The target was the NIF system FeS cluster assembly NifU C-terminal domain-containing protein from Actinomycetota.

Target sequence, possibly a single domain of the protein: MGAPGDMRSRVENALNKVRPALKADGGDARVVECDEEKGKVSIEMLGACGGCPLSQLDFAYAIESLIRREVPEVRDIVAV

Starting minibinder, 76 residues: PPPSPEQLRKYRRANRRNRHVLPPATQALIDAFLRAHGGDDPDDDDDGGGGDSDDLVALIALIVAARRYAAALAAQ

In silico complex, binder last:
């Protein structure tokens, strides 16, 4: 089932590919906000993955690269 | 529970192809994990396409595994 045309759904589909790995470690990630006008996506790291800014840095490049590859219109990805 | 031999091959491939996009501290974390779980595999020439989404998914899983290993060591 293909994603709808909006950016949020396509980002969520990309993120779903890594969600099993995050849940295996007791964590998760979710899309908090998408600003289609600016091409900005805010992602929240949950559970074991979300407590420390340095922990989020470990994932930042890999998650950013995945989302940019799957959703080319995204310009900025931030973790909250 | 240690990763399977198949999963380790996926981890090594993803690391080899994509580690340059990771911070140095993250690279060190991964290196310690892979060293502990099988050492280097210098002759794993799977040419299934570089930089695709499957490699990035495996890379994220590898980061998770490496973080868990480091936490377990710190708890000893």
């Amino acid at each position: 089932m293909g994603a709808p045309g909006d950016m949020r759904s396509r980002v969520e589909n990309a993120l779903n590919k890594v969600r099993p790995a995050l849940k295996a470690d007791g964590g998760d990630a979710r899309v908090v906000e998408c600003d289609e006008e600016k091409g900005k996506v805010s992602i929240e790291m949950l559970g074991a993955c979300g407590g420390c800014p340095l922990s989020q840095l470990d994932f930042a490049y890999a998650i950013e690269s995945l989302i940019r590859r799957e959703v080319p219109e995204v310009r900025d990805i931030v973790a909250v | 529970p240690p990763p399977s031999p198949e999963q380790l091959r996926k981890y090594r491939r993803a690391n080899r192809r994509n580690r340059h996009v990771l911070p140095p501290a993250t690279q060190a974390l991964i290196d310690a994990f892979l060293r502990a779980h099988g050492g280097d595999d210098p002759d794993d020439d799977d040419d299934g396409g570089g930089g695709d989404s499957d490699d990035l998914v495996a890379l994220i899983a590898l980061i998770v595994a490496a973080r868990r290993y480091a936490a377990a060591l710190a708890a000893q």

All structures and binding outcomes described here were predicted by computation, and none was measured.

The first swap, binder valine 21 to tyrosine, was likely an improvement on the starting design. Both side chains reached from the binder's first helix to target Tyr61, but with tyrosine in place, binder Asn18 also hydrogen-bonded to Tyr61 and binder Leu59 settled against it. The aromatic ring probably helped build a snug site around the target tyrosine. This variant became the current lead.

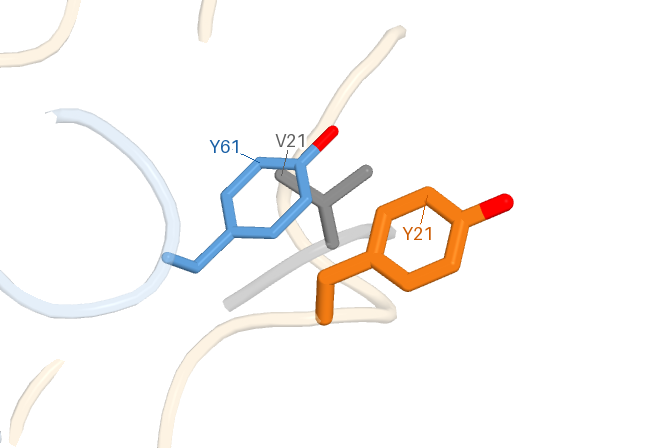
Valine 21 to tyrosine beside target Tyr61, with the old side chain in gray, the new one in orange and the target in blue. Only one of the repeated predictions is pictured each time, with dashes for its possible hydrogen bonds; some don't hold up in repeat predictions, and the text doesn't count them.

Arginine 67 to methionine, applied to the current lead, yielded a binder predicted to hold the target more loosely. From the third helix, arginine had formed salt bridges with target Asp25 and Asp58, hydrogen-bonded to Ser55 and lain against Phe59. Methionine kept only the Phe59 contact, suggesting that a nonpolar chain was too little for this acidic patch.

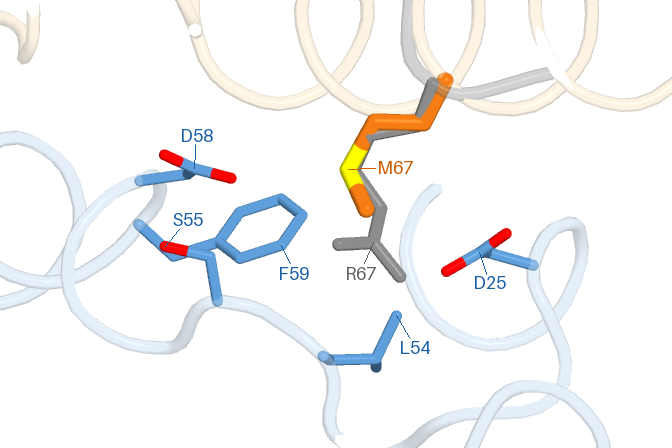
Arginine 67 to methionine, with target Asp25, Ser55, Asp58 and Phe59.

The binder bearing tyrosine 21 to methionine was expected to stick to the target less well than the current lead. Methionine still reached target Tyr61, but binder Asn18 and Leu59 lost their hold on it. A flexible chain apparently could not support those neighbors as the ring had, and tyrosine stayed.

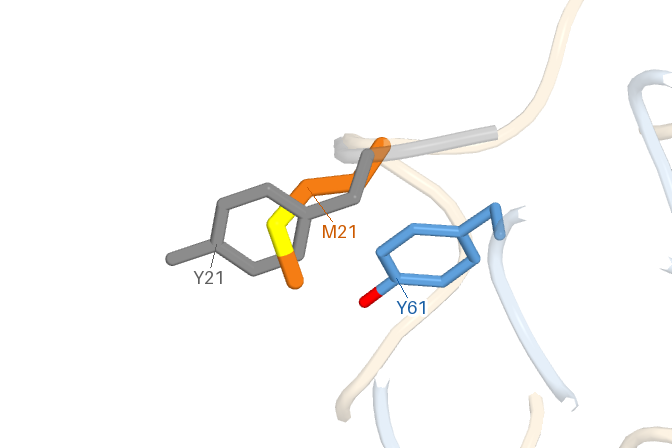
Tyrosine 21 to methionine, next to target Tyr61.

For the variant with asparagine 18 to tyrosine and leucine 59 to alanine, the computed affinity declined. Binder Tyr18 touched target Tyr61 without the hydrogen bond that asparagine had supplied. In the third helix, alanine gave up leucine's contacts with target Tyr61 and Ala62. Both swaps thinned the interactions around the same ring, so either could have been responsible.

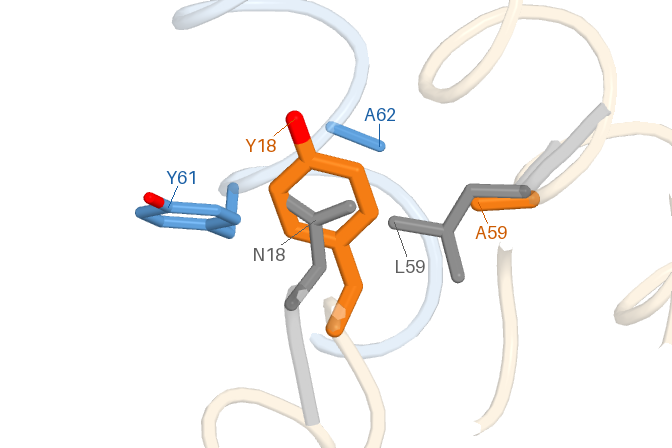
Asparagine 18 to tyrosine and leucine 59 to alanine, with target Tyr61 and Ala62.

Aspartate 52 to serine together with serine 53 to lysine was likely a setback. At the start of the third helix, position 52 exchanged a salt bridge with target Arg69 for a hydrogen bond, while position 53 made the opposite exchange with target Glu70. The contacts did not clearly explain the decline, though a new charge pair often earns little when it competes with water.

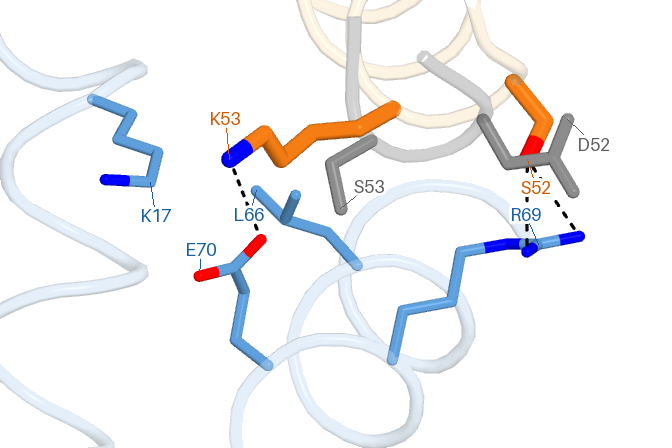
Aspartate 52 to serine and serine 53 to lysine, near target Lys17, Leu66, Arg69 and Glu70.

Combining aspartate 52 to glutamate, serine 53 to methionine and valine 57 to glutamate yielded a far looser binder in the prediction. The original residues had engaged target Arg69, Glu70 and, through the valine, Lys17, Val18 and Leu66. The variant could not be placed reliably on the target, so its contacts were unknown. Putting a charge against the nonpolar Val18 and Leu66 was one plausible cause.

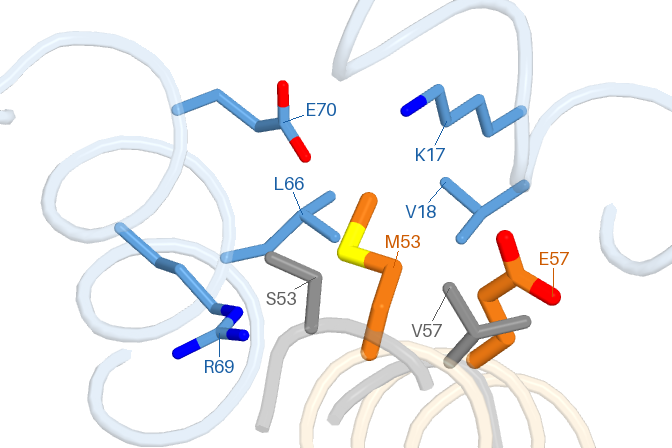
Serine 53 to methionine and valine 57 to glutamate, with target Lys17, Val18, Leu66 and Glu70.

The binder bearing valine 64 to methionine, arginine 67 to lysine and arginine 68 to phenylalanine was predicted to stick less well than the current lead. Methionine left target Ala21 and reached target Leu22 and Cys49. Lysine kept the salt bridge to target Asp58 but lost the one to Asp25 and the hydrogen bond to Ser55. Phenylalanine leaned on target Asp25, which binder Arg68 had only grazed. Together, these third-helix swaps may have left that carboxylate in overly nonpolar surroundings.

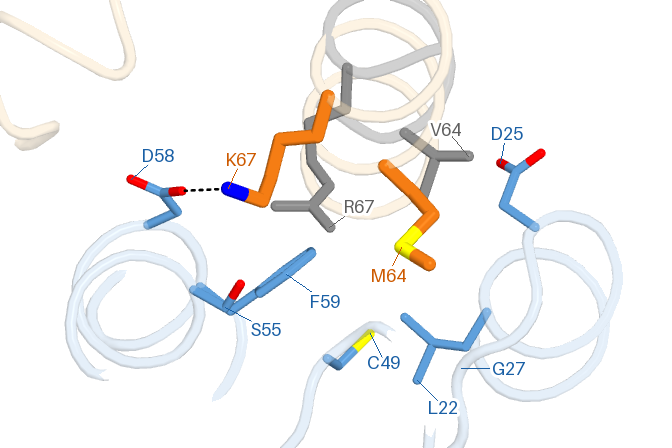
Valine 64 to methionine and arginine 67 to lysine, among target Leu22, Asp25, Cys49, Ser55, Asp58 and Phe59.

With glycine 51 to serine, serine 53 to threonine and isoleucine 60 to valine, the modelled affinity improved. Loop position 51 made no lasting target contact before or after. Threonine preserved the hydrogen bond to target Glu70 and added contact with Lys17. In the middle of the third helix, the smaller valine stayed against target Val18 and Phe59, trading Ala62 and Ile63 for target Leu22. The helix may have seated better, although no single swap could be credited. All three passed into the current lead.

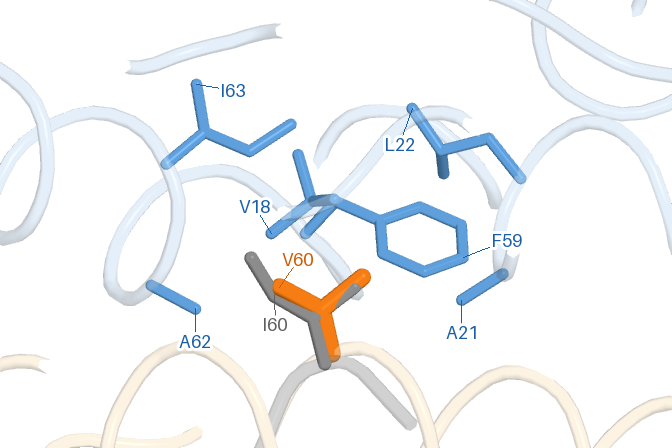
Isoleucine 60 to valine, with target Val18, Leu22, Phe59, Ala62 and Ile63.

Tyrosine 21 to valine paired with arginine 67 to lysine was likely a large setback. Valine only brushed target Tyr61 and Ser65, and binder Asn18 and Leu22 came away from Tyr61. Lysine retained contact with target Ser55 and Phe59, but lacked arginine's salt bridges and the hydrogen bond it made in the current lead to the target Ala48 backbone. Weakening separate regions at once may explain the size of the drop.

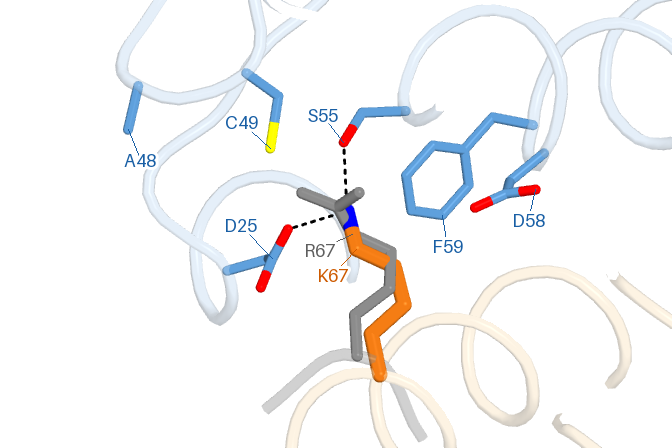
Arginine 67 to lysine, with target Asp25, Ala48, Ser55, Asp58 and Phe59.

Aspartate 52 to asparagine, leucine 56 to histidine and arginine 68 to tyrosine, applied together, yielded much looser predicted binding. In the current lead, Asp52 paired with target Arg69, Leu56 nestled among target Tyr61, Ser65 and Leu66, and Arg68 hydrogen-bonded to the target Ala24 backbone. No dependable bound arrangement emerged for the variant. A polar histidine may have suited leucine's niche poorly, but it was not tested alone.

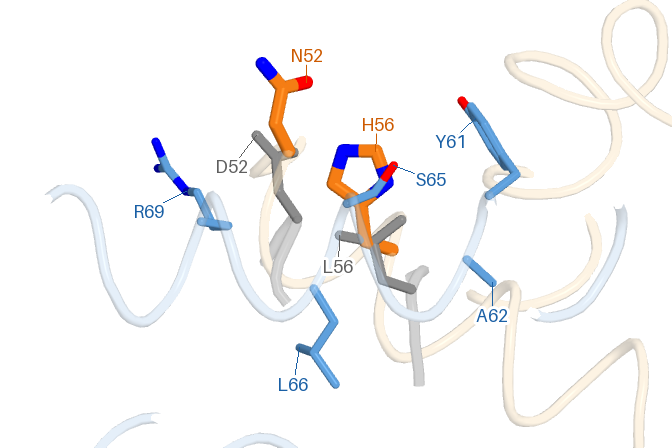
Leucine 56 to histidine and aspartate 52 to asparagine, with target Tyr61, Ser65, Leu66 and Arg69.

The binder bearing proline 1 to serine and aspartate 52 to proline was expected to stick better than the current lead. Neither residue at position 1 held on to the target. Binder Pro52 rested against target Arg69 without aspartate's salt bridge, so the contacts did not account for the gain. Proline often suits the first turn of a helix, and it may have steadied the third helix here. Both swaps were carried forward.

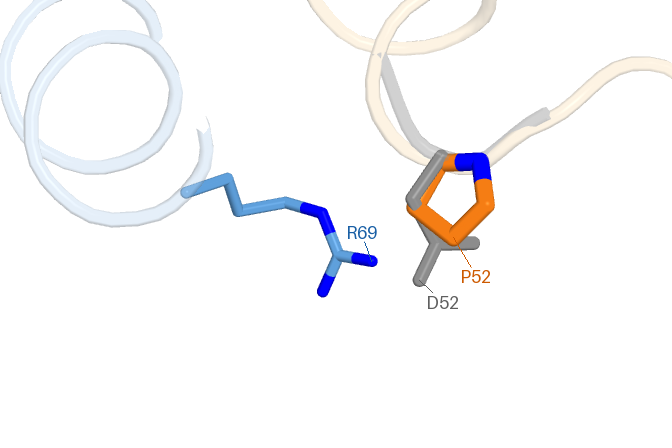
Aspartate 52 to proline, beside target Arg69.

For the variant with valine 57 to glutamate and valine 64 to phenylalanine, the computed affinity declined steeply. Binder Val57 had touched target Lys17 and Val18, while Val64 had fitted among target Ala21, Leu22, Asp25 and Phe59. The new complex was too uncertain to read. A partly buried charge, an oversized ring or both could have disrupted this face of the helix.

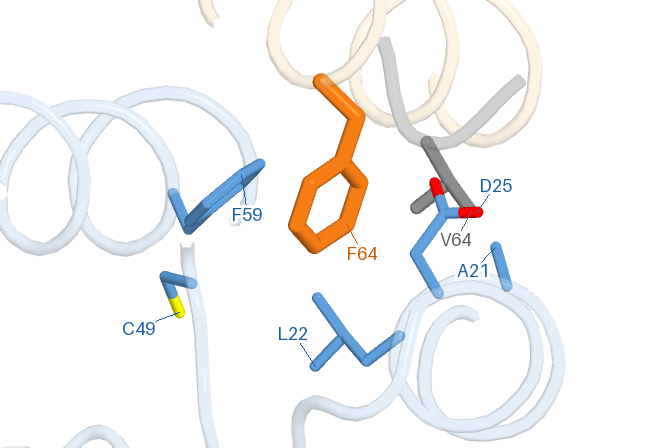
Valine 64 to phenylalanine, with target Ala21, Leu22, Asp25 and Phe59.

The combination of tyrosine 21 to valine, threonine 26 to serine and valine 64 to methionine was likely a major setback. In the second helix, serine kept threonine's hydrogen bond to target Asp58, and at position 64 methionine lost only target Ala21. Valine again scarcely reached target Tyr61, and binder Asn18 and Leu22 let go of it. New contacts from binder Pro23, Thr53 and Val57 did not compensate. The missing tyrosine ring seemed the likeliest cause.

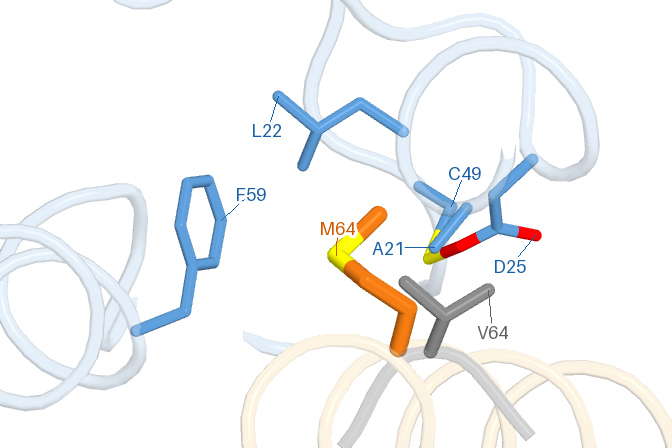
Valine 64 to methionine, with target Ala21, Leu22, Asp25 and Phe59.

Swapping binder leucine 22 to glutamate, valine 60 to methionine and arginine 67 to aspartate yielded a binder predicted to be far looser. The leucine, in a loop, had touched target Tyr61, and the valine had sat against target Val18, Leu22 and Phe59. The variant had no trustworthy placement. Aspartate in place of arginine would probably have repelled target Asp25 and Asp58, though the other swaps may also have hurt.

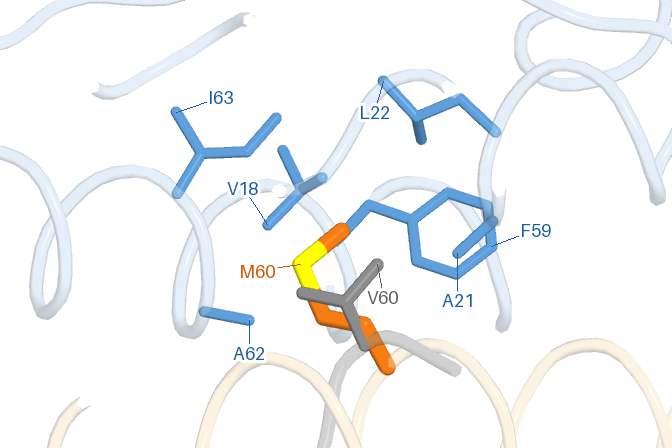
Valine 60 to methionine, among target Val18, Leu22, Phe59 and Ile63.

The binder bearing arginine 67 to glutamine was predicted to stick about as well as the current lead. Glutamine hydrogen-bonded to target Asp58 and lay along Phe59, while the salt bridges and the bonds to target Ser55 and Ala48 disappeared. Set beside the earlier methionine variant, this suggested that a polar partner for Asp58 mattered more than positive charge itself. The current lead kept arginine.

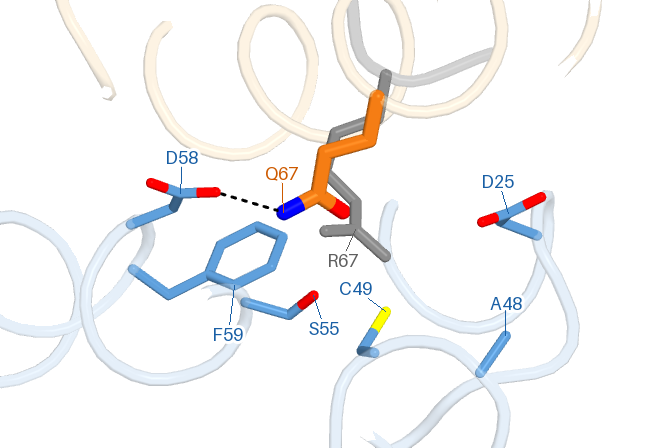
Arginine 67 to glutamine, with target Asp25, Ala48, Ser55, Asp58 and Phe59.

With leucine 29 to lysine, leucine 59 to glutamate and arginine 68 to methionine, the modelled affinity fell sharply. Position 29, in the second helix, lost only a glancing touch on target Asp58. Glutamate gave up leucine's contacts with target Tyr61 and Ala62, and methionine could not replace arginine's hydrogen bond to the target Ala24 backbone. Binder Thr53 also left target Lys17, and binder Leu56 left Tyr61. Lost nonpolar cover around Tyr61 plausibly contributed.

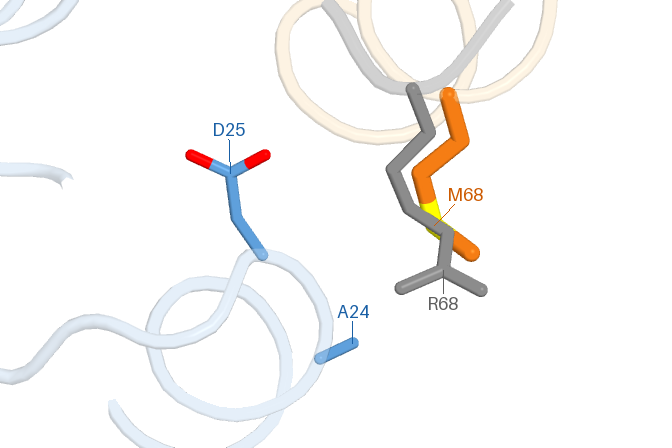
Arginine 68 to methionine, near target Ala24 and Asp25.

Leucine 59 to phenylalanine with valine 64 to glutamate was likely a severe setback. Despite its size, the binder's new phenylalanine missed target Tyr61 and only skimmed Ala62, and binder Leu22 also lost Tyr61. Glutamate kept valine's neighbors but brought its negative charge close to target Asp25. Repulsion and poorer packing could each have played a part.

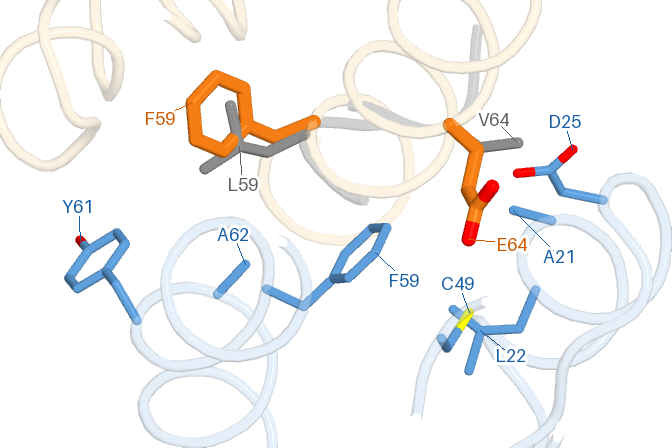
Leucine 59 to phenylalanine and valine 64 to glutamate, with target Ala21, Asp25, Phe59, Tyr61 and Ala62.

Tyrosine 21 to isoleucine, applied to the current lead, yielded a binder expected to be looser. Isoleucine made only faint contact with target Tyr61, Ala62 and Ser65. Binder Pro23 moved against Tyr61, but binder Asn18 and Leu22 withdrew from it. As with valine and methionine, hydrophobicity alone appeared unable to stand in for tyrosine.

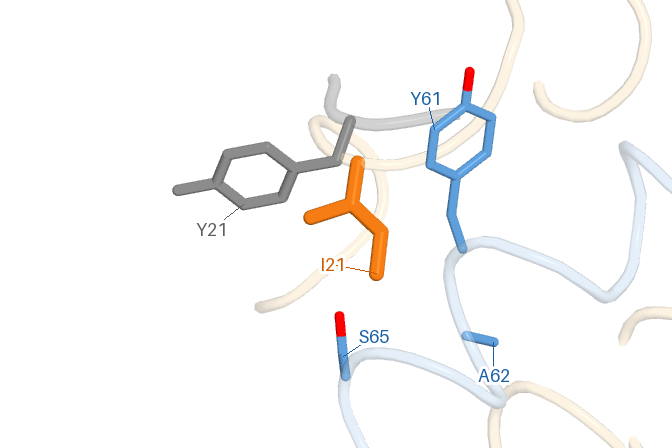
Tyrosine 21 to isoleucine, with target Tyr61, Ala62 and Ser65.

The best design therefore carried proline 1 to serine, valine 21 to tyrosine, glycine 51 to serine, aspartate 52 to proline, serine 53 to threonine and isoleucine 60 to valine. It was predicted to bind far better than the starting design, through a confidently modelled interface.

Final sequence: SPPSPEQLRKYRRANRRNRHYLPPATQALIDAFLRAHGGDDPDDDDDGGGSPTDDLVALVALIVAARRYAAALAAQ

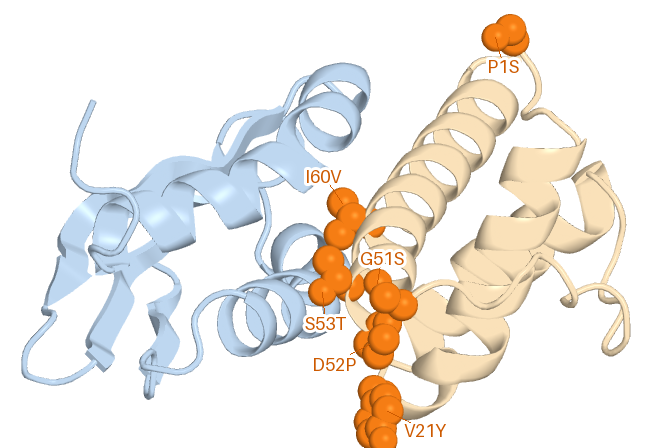
The whole final complex, with the target in pale blue, the binder in pale orange and the side chains that differ from the start as orange spheres.

Overall, the predictions favored a binder that enclosed target Tyr61. Tyrosine at binder position 21 had the clearest support, outperforming valine, methionine and isoleucine in single swaps. Binder Asn18 added a hydrogen bond, and binder Leu22, Leu56 and Leu59 supplied nonpolar cover. Along the third helix, aliphatic side chains at positions 57, 60, 63 and 64 covered the surface around target Val18, Leu22 and Phe59.

Around that core, the favored contacts were mostly polar. Binder position 67 did best with arginine or glutamine, each able to bond to target Asp58 while lying on Phe59. Binder Thr26 also bonded to Asp58, Thr53 to target Glu70, and Arg68 to the target Ala24 backbone. The best design had proline at position 52 and needed no salt bridge to target Arg69.

The predictions argued against removing binder Tyr21 or putting nonpolar methionine at position 67. They also disfavored glutamate at binder positions 22, 57, 59 and 64, aspartate at 67, methionine at 60, and bulkier residues at 64, although those warnings came only from variants with several swaps at once.